User: How does a nanobody grip a helical surface where greasy side chains lie among charged and polar ones? My target is a carrier domain-containing protein from a Caldilineaceae bacterium.

Target sequence: MATKDEISQVVLTTLAEKLDEWTIDHGELTLQTRLINELGLSSIDVVHVLMSINMQLNERLQYGNFMVTEQHKDDVPVEAIVDYIVTSLNEGEDAFLAA

Starting nanobody: QVQLVESGGGSVQAGGSLRLSCAASGVTGILVEEGWFRQAPGKQREFVAAILVSNGAAYYADSVKGRFTITRDNAKNTMYLQMDSLKPEDTAVYYCNAVVLEGFLKLKDYWGQGTQVTVSS

Structure prediction before any mutation:
């Protein structure tokens, strides 16, 4: 069973690694950090972060339902990514139908 | 419209090799990642391999690591799966998959029709 603490650590570590690779300055990363408005990431940057998390987890999450949910909010907090991955790994991606 | 066409499936004896191809056409967004999934009768579709289009980084299901290799010819929008040391457990319909970014946070998956791979003892 995937736990929120375990997935949070993977997501935050992976995000920090991508930001360093892209030479993007950042403060402390937390579950409340916003990828677009705070870190300046584009949609493709967000997708690359998600794909890098897949590689770290050795899991092929497709993120379709996640992206539909987040498209209407104009940004992506780290916690949204963590919650999606936890639910998806424990219950399957179809279980994440947030409305 | 995005179309994915698989080829290269067939029957081989255990220990043999096959090479699958997946040609993509009609892509208008940003092609982010391609991959292979497989489905054996009575089982759920499972991940096999994926390759990131931007840098060629690839990753594999544990059951195929060291035996399968995914590669991509960017000029042809064609992905390949080299399958070596095949086992009867690899018998399945193999589906190619493409992940395309088609707008602000609009990520969409596309799937091929599948190609049968059969590995005999």
């Amino acid at each position: 069973m995937a736990t929120k603490d375990e997935i949070s650590q993977v997501v935050l570590t992976t995000l920090a690694e991508k930001l360093d690779e892209w030479t993007i300055d950042h403060g402390e990363l937390t579950l409340q950090t916003r990828l677009i408005n705070e870190l300046g990431l584009s949609s493709i940057d967000v997708v690359h972060v998600l794909m890098s998390i897949n590689m770290q987890l050795n899991e092929r999450l497709q993120y379709g339902n996640f992206m539909v949910t987040e498209q209407h909010k104009d940004d992506v907090p780290v916690e949204a990514i963590v919650d999606y991955i936890v639910t998806s790994l424990n219950e399957g991606e179809d279980a994440f139908l947030a409305a | 419209q995005v179309q994915l066409v698989e080829s290269g499936g067939g029957s081989v004896q255990a220990g043999g090799s096959l090479r699958l191809s997946c040609a993509a056409s009609g892509v208008t967004g940003i092609l982010v990642e391609e991959g292979w999934f497989r489905q054996a009768p009575g089982k759920q579709r499972e991940f096999v391999a994926a390759i990131l289009v931007s840098n060629g980084a690839a990753y594999y299901a544990d059951s195929v690591k060291g035996r399968f290799t995914i590669t991509r010819d960017n000029a042809k929008n064609t992905m390949y799966l080299q399958m070596d040391s095949l086992k009867p457990e690899d018998t399945a319909v193999y589906y190619c998959n493409a992940v395309v970014l088609e707008g602000f946070l609009k990520l969409k998956d596309y799937w091929g029709q599948g190609t049968q791979v059969t590995v005999s003892s």

Reply: It has to cover the nonpolar patches while giving partners to the polar groups it shields from water. Here the nanobody's CDR3 lies against the target's I36, S43, V47 and M67, CDR1 and CDR2 meet the target's M51 and M55, and CDR and framework residues surround the target's R60. Numbering is sequential along each chain, with no antibody scheme applied. All the structures and binding outcomes here are computer predictions, not measurements.

User: Suppose the replacements S54D/N97D are introduced into the binder. What happens to its binding?

Reply: It likely improves, making this mutant the current lead. In CDR3, N97 hydrogen-bonds to the target's R60, whereas D97 forms a salt bridge, and the binder's E33 and A50 now pack against that arginine too. Position 54 in CDR2 only grazes the target's H48 either way. Charge pairing is the plausible cause, though the replacements arrive together.

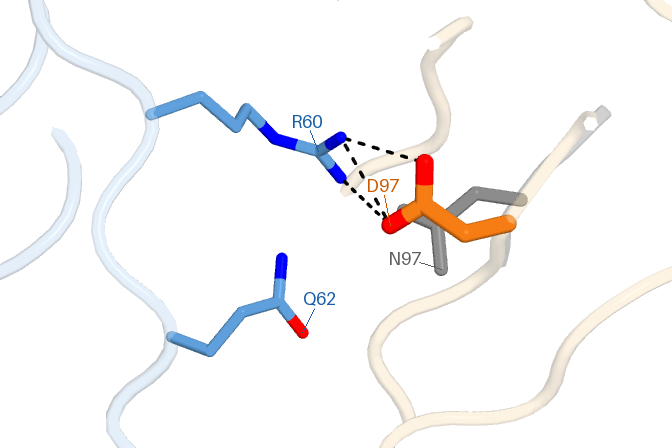
N97D beside the target's R60 and Q62, with the old side chain gray, the new one orange and target residues blue. Each close-up shows one of several predicted models, with close polar atoms joined by dashes; the text counts only contacts that most of the models share.

User: Would you keep a D54G/L107Y mutant or drop it?

Reply: Drop it; predicted binding suffers badly. G54 loses the light touch on the target's H48, while Y107 in CDR3 meets the target's V47, Y63 and M67 just as leucine does. These contacts don't explain so large a loss.

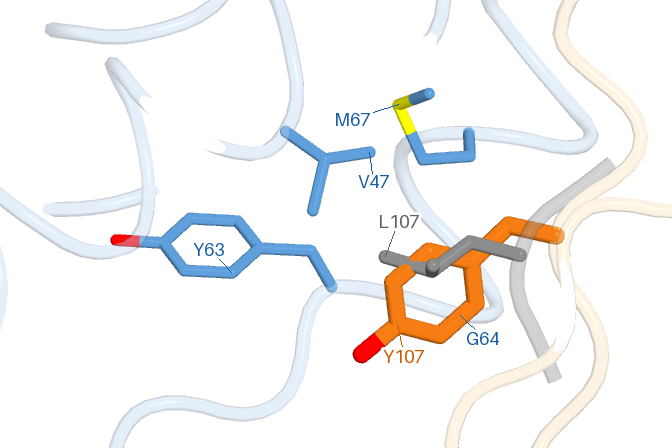
L107Y with the target's V47, Y63, G64 and M67.

User: Does E34M/D97N improve binding to the target?

Reply: No, it is predicted to make binding worse. N97 trades the salt bridge with the target's R60 for a hydrogen bond, and M34 in CDR1 loses glutamate's faint contact with it. Both remove negative charge near the arginine, so either could contribute.

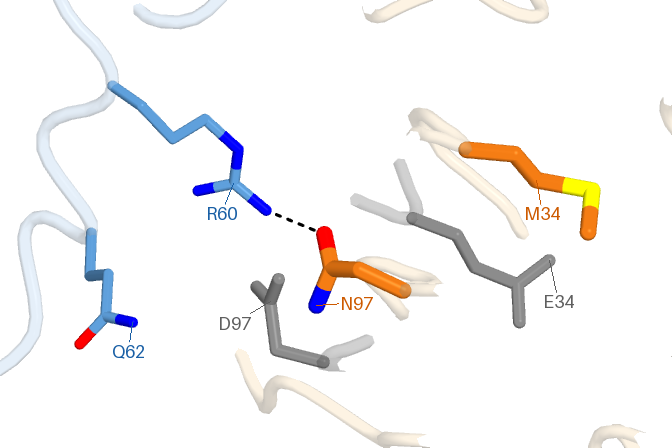
D97N and E34M near the target's R60 and Q62.

User: Is binding preserved, improved or reduced following L52R/L107P?

Reply: Greatly reduced, in the prediction. In CDR2, L52 rests on the target's M51 and M55; R52 instead makes a salt bridge to the target's D45 and a hydrogen bond to its H48. P107 loses the target's M67, and the nanobody shifts position. The new polar bonds apparently can't make up for the lost packing.

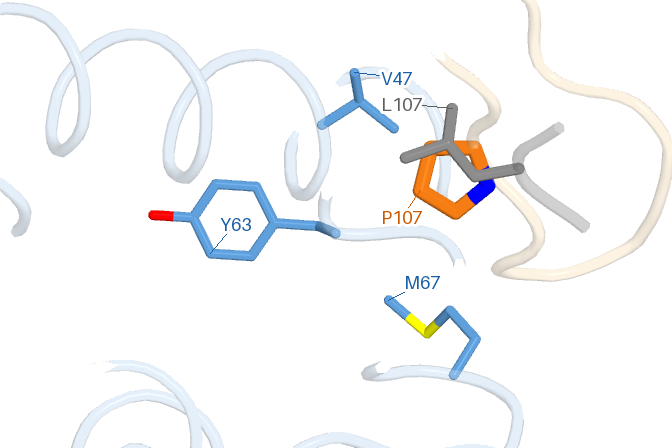
L107P with the target's V47, Y63 and M67.

User: What happens if L101Y goes into the current lead?

Reply: Binding probably weakens. L101 in CDR3 sits against the target's S43 and I44. Tyrosine hydrogen-bonds to that serine and packs on I44 and V47, but the binder's F104 loses its hold on the target's I36, Q71 and D74. The larger ring may displace the rest of the loop.

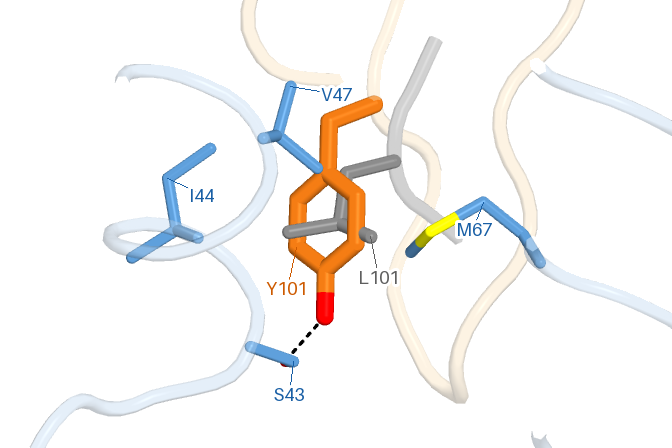
L101Y with the target's S43, I44, V47 and M67.

User: Would you keep or drop V99W?

Reply: Keep it; modelled binding improves, and this mutant becomes the current lead. V99 in CDR3 scarcely reaches the target's R60. Tryptophan spreads over the target's M51, R60, L61, Q62 and Y63 and hydrogen-bonds to Q62. Its broad ring seems to fill space that valine leaves empty, outweighing some packing lost by the binder's L107 and D109.

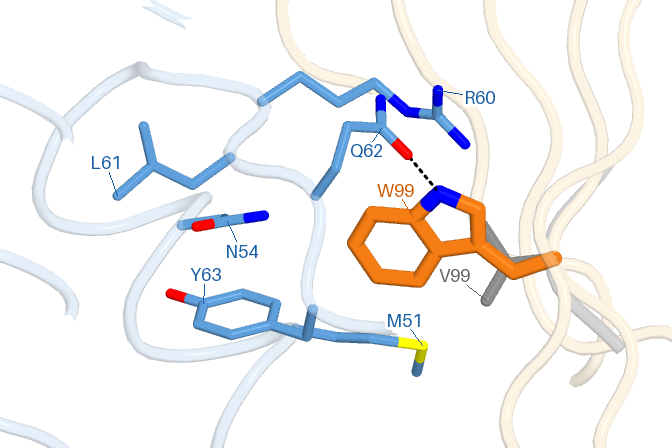
V99W with the target's M51, N54, R60, L61, Q62 and Y63.

User: Does L105F strengthen binding?

Reply: No, the prediction is weaker binding. L105 in CDR3 nestles among the target's I36, S43, M67, E70, Q71 and V76, with a backbone hydrogen bond to S43. Phenylalanine keeps all this, but the binder's neighboring F104 comes away from the target's I36 and D74, which suggests crowding.

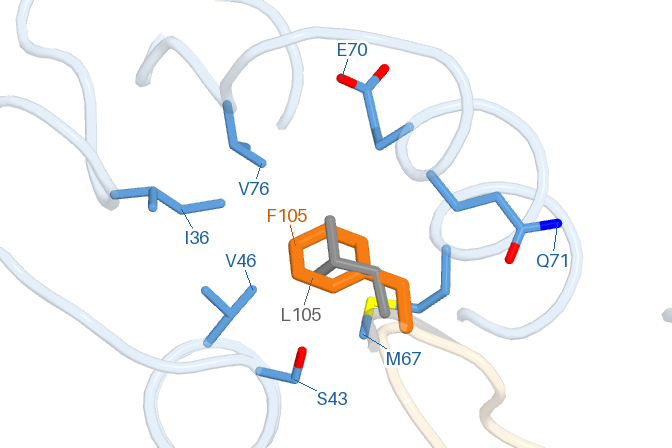
L105F among the target's I36, S43, V46, M67, E70, Q71 and V76.

User: Following V32M/L52I, is binding preserved, improved or reduced?

Reply: Improved, by prediction, so this is now the current lead. In CDR1, M32 keeps valine's packing on the target's V47 and M51 and adds H48, while the binder's I30 gains the target's I44. I52 holds the target's M51 but lets go of M55. Methionine's longer reach may help, though neither replacement is tested alone.

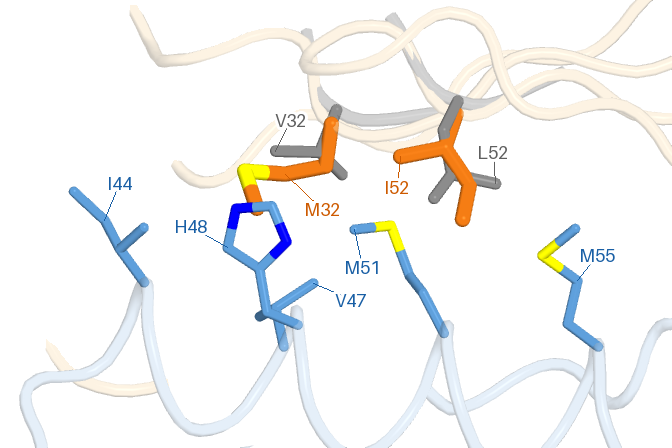
V32M and L52I with the target's I44, V47, H48, M51 and M55.

User: Suppose Y59F/L105F is introduced. What does binding do?

Reply: It probably weakens. F59 in CDR2 lies on the target's N54 and M55 as tyrosine does. F105 misses leucine's contact with the target's V46, and the binder's F104 again leaves the target's D74. Since L105F is unfavorable alone, it may account for the decline.

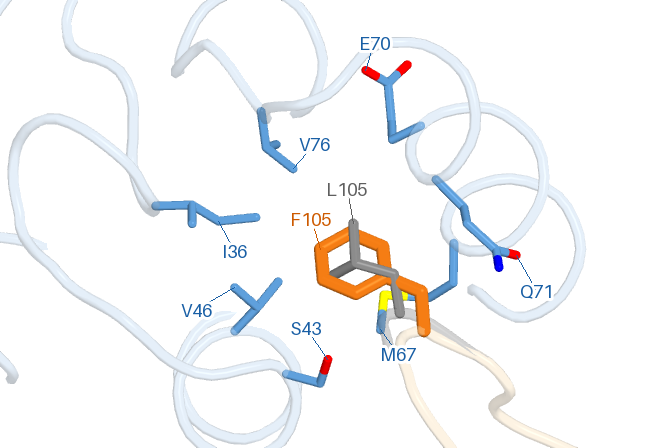
L105F with the target's I36, S43, V46, M67, E70, Q71 and V76.

User: Is E33R/L105V a mutant to keep or to drop?

Reply: Drop it; predicted binding falls sharply, and no reliable bound arrangement emerges. In the current lead, E33 in CDR1 forms a salt bridge with the target's R60, so arginine there might be repelled. Valine may also be too short for the pocket L105 fills. Their effects can't be separated.

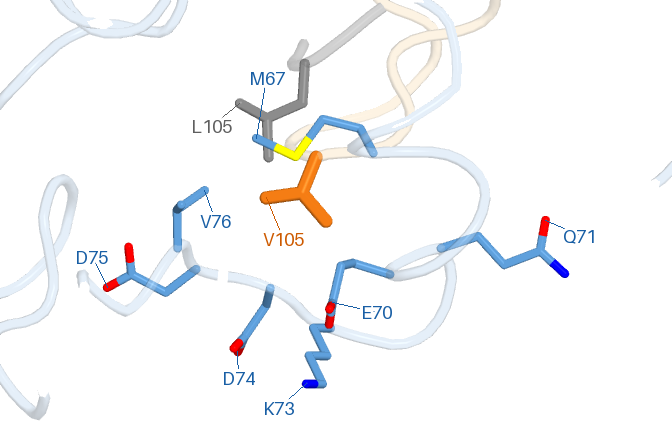
L105V with the target's M67, E70, Q71, K73, D74, D75 and V76.

User: Does A50D improve binding?

Reply: No, it is expected to make binding far worse, with the mutant's placement on the target left uncertain. A50 in CDR2 packs against the target's R60. An acid might seem a natural partner, but the binder's E33 and D97 already pair with that arginine, and another carboxylate may lack room or repel them.

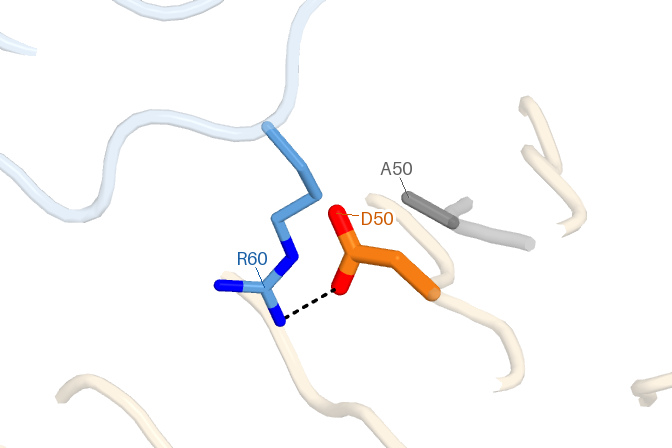
A50D near the target's R60.

User: Is binding preserved, improved or reduced with G35Q/D54S?

Reply: Much reduced, as modelled. Q35 in CDR1 only brushes the target's R60 and Q62, and S54 loosens aspartate's packing on the target's H48. The binder's A50, A57 and Y59 lose contact with the target's R60, M55 and N54, respectively. Adding a side chain where glycine has none may disturb the seating of CDR2.

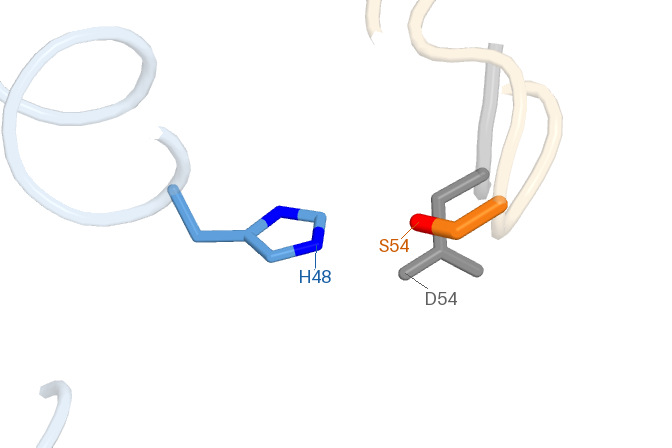
D54S beside the target's H48.

User: What if E34M/W99L goes into the binder?

Reply: Binding likely weakens. L99 retains only the target's M51, giving up tryptophan's contacts with R60, Q62 and Y63, while M34 again has no steady partner. The binder's D109 gains a salt bridge to the target's R60, apparently too little to compensate. Losing the ring is a reasonable explanation, though E34M may share the cost.

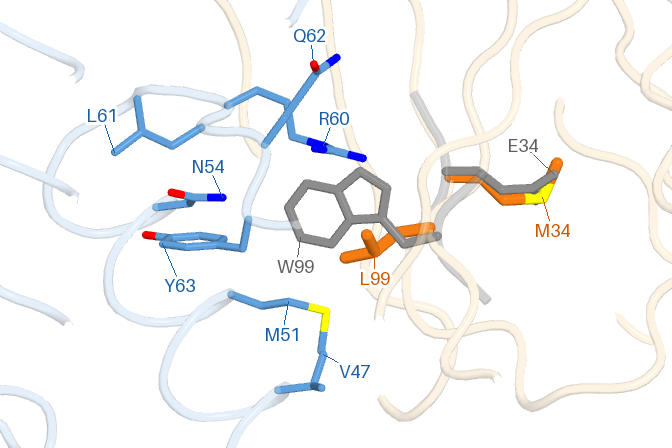
W99L and E34M with the target's V47, M51, N54, R60, L61, Q62 and Y63.

User: Keep or drop G35I/Y59N?

Reply: Drop it; computed binding suffers heavily. I35 loses glycine's marginal contact with the target's R60. N59 only skims the target's M55 and R60, where tyrosine covers N54 and M55, and the binder's M32, A50 and D54 lose packing too. Bulk at 35, the missing ring at 59, or both could be responsible.

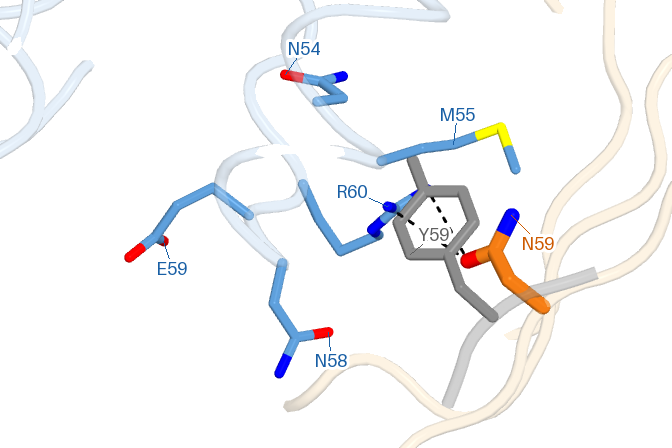
Y59N with the target's N54, M55, N58, E59 and R60.

User: Does I52L/L105H make binding any better?

Reply: No, the prediction is far worse. L52 regains the target's M55, but H105 keeps only a hydrogen bond to the target's S43, losing all of leucine's packing, and the binder's F104 detaches as well. Earlier leads carry L52, so the likelier cause is a polar ring in a largely greasy pocket.

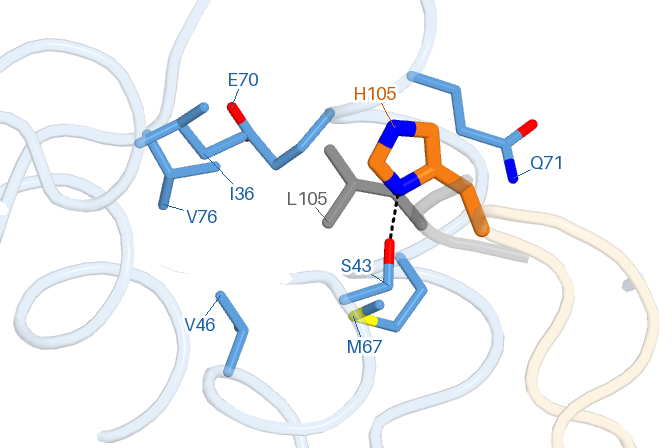
L105H with the target's I36, S43, V46, M67, E70, Q71 and V76.

User: After G35K/D109E, is binding preserved, improved or reduced?

Reply: Strongly reduced, in the model. K35 hardly reaches the target's Q62, and E109 in CDR3 packs on that glutamine without aspartate's hydrogen bond. The binder's E33 and F37 lose their salt bridge and packing, respectively, with the target's R60. Lysine's charge may interfere, but the uncharged replacements at 35 also appear in much weaker mutants, hinting at a lack of space.

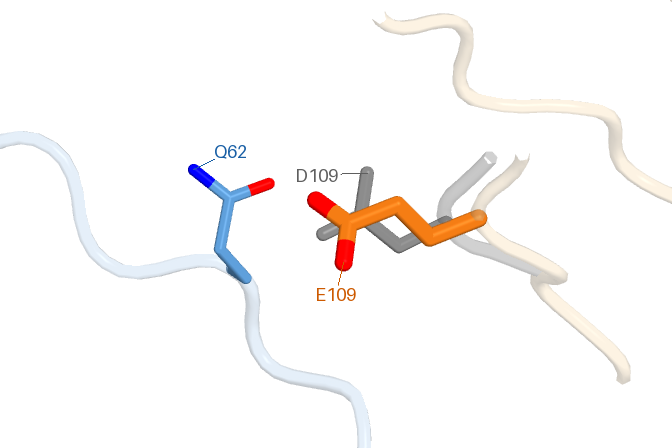
D109E beside the target's Q62.

User: Suppose A57S/K106N is introduced. What happens to binding?

Reply: Probably little change at all, so the current lead stays. S57 in CDR2 rests on the target's M55 as alanine does, and N106 in CDR3, like lysine, only grazes the target's Q71. Both positions seem to tolerate these small polar side chains.

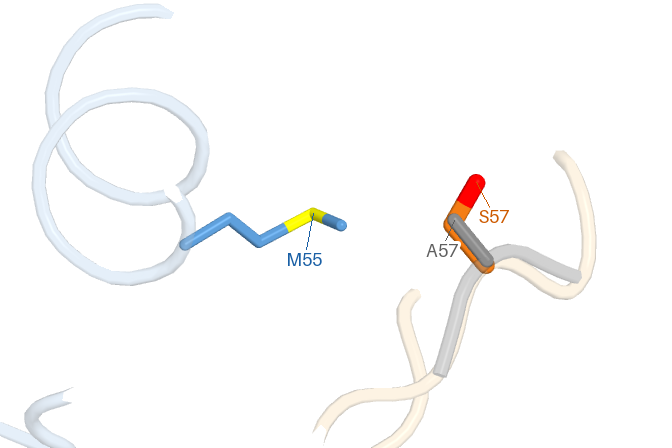
A57S beside the target's M55.

User: Which design comes out best overall?

Reply: The one carrying V32M/L52I/S54D/N97D/V99W. It is predicted to bind far better than the starting nanobody, with a confidently modelled interface.

Final sequence: QVQLVESGGGSVQAGGSLRLSCAASGVTGILMEEGWFRQAPGKQREFVAAIIVDNGAAYYADSVKGRFTITRDNAKNTMYLQMDSLKPEDTAVYYCDAWVLEGFLKLKDYWGQGTQVTVSS

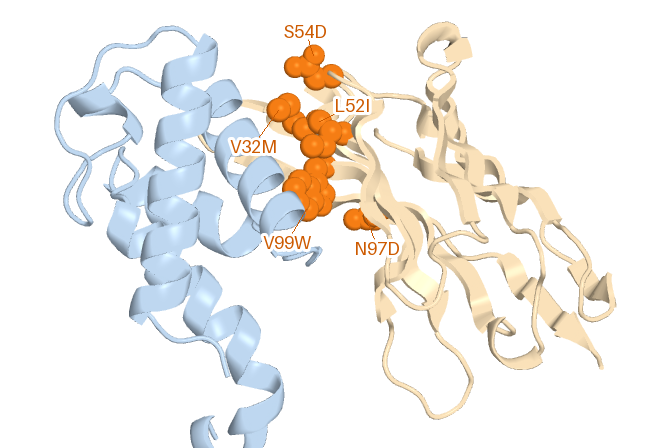
The final complex, with the target pale blue, the binder pale orange and side chains that differ from the start as orange spheres.

User: What does this target want from a binder?

Reply: The predictions favor surrounding the target's R60 with acids at binder positions 33 and 97, a small alanine at 50, the framework's F37 and F47, and a broad tryptophan at 99 that also reaches the target's M51, Q62 and Y63.

Along the helices they favor well-fitted nonpolar side chains. Leucine at binder position 105 fills the pocket around the target's I36, M67 and V76, with F104 beside it, while L101 and L107 cover the target's V47. The binder's M32 and I52, supported only as a pair, meet the target's M51, and an aromatic ring at 59 covers the target's M55.

They argue against an acid at binder position 50, phenylalanine at 105 and tyrosine at 101. From paired replacements, it also looks best to avoid anything larger than glycine at 35, arginine at 33 or 52, and any departure from leucine at 105 or 107. A new polar bond seems a poor trade when it disturbs the packing around it.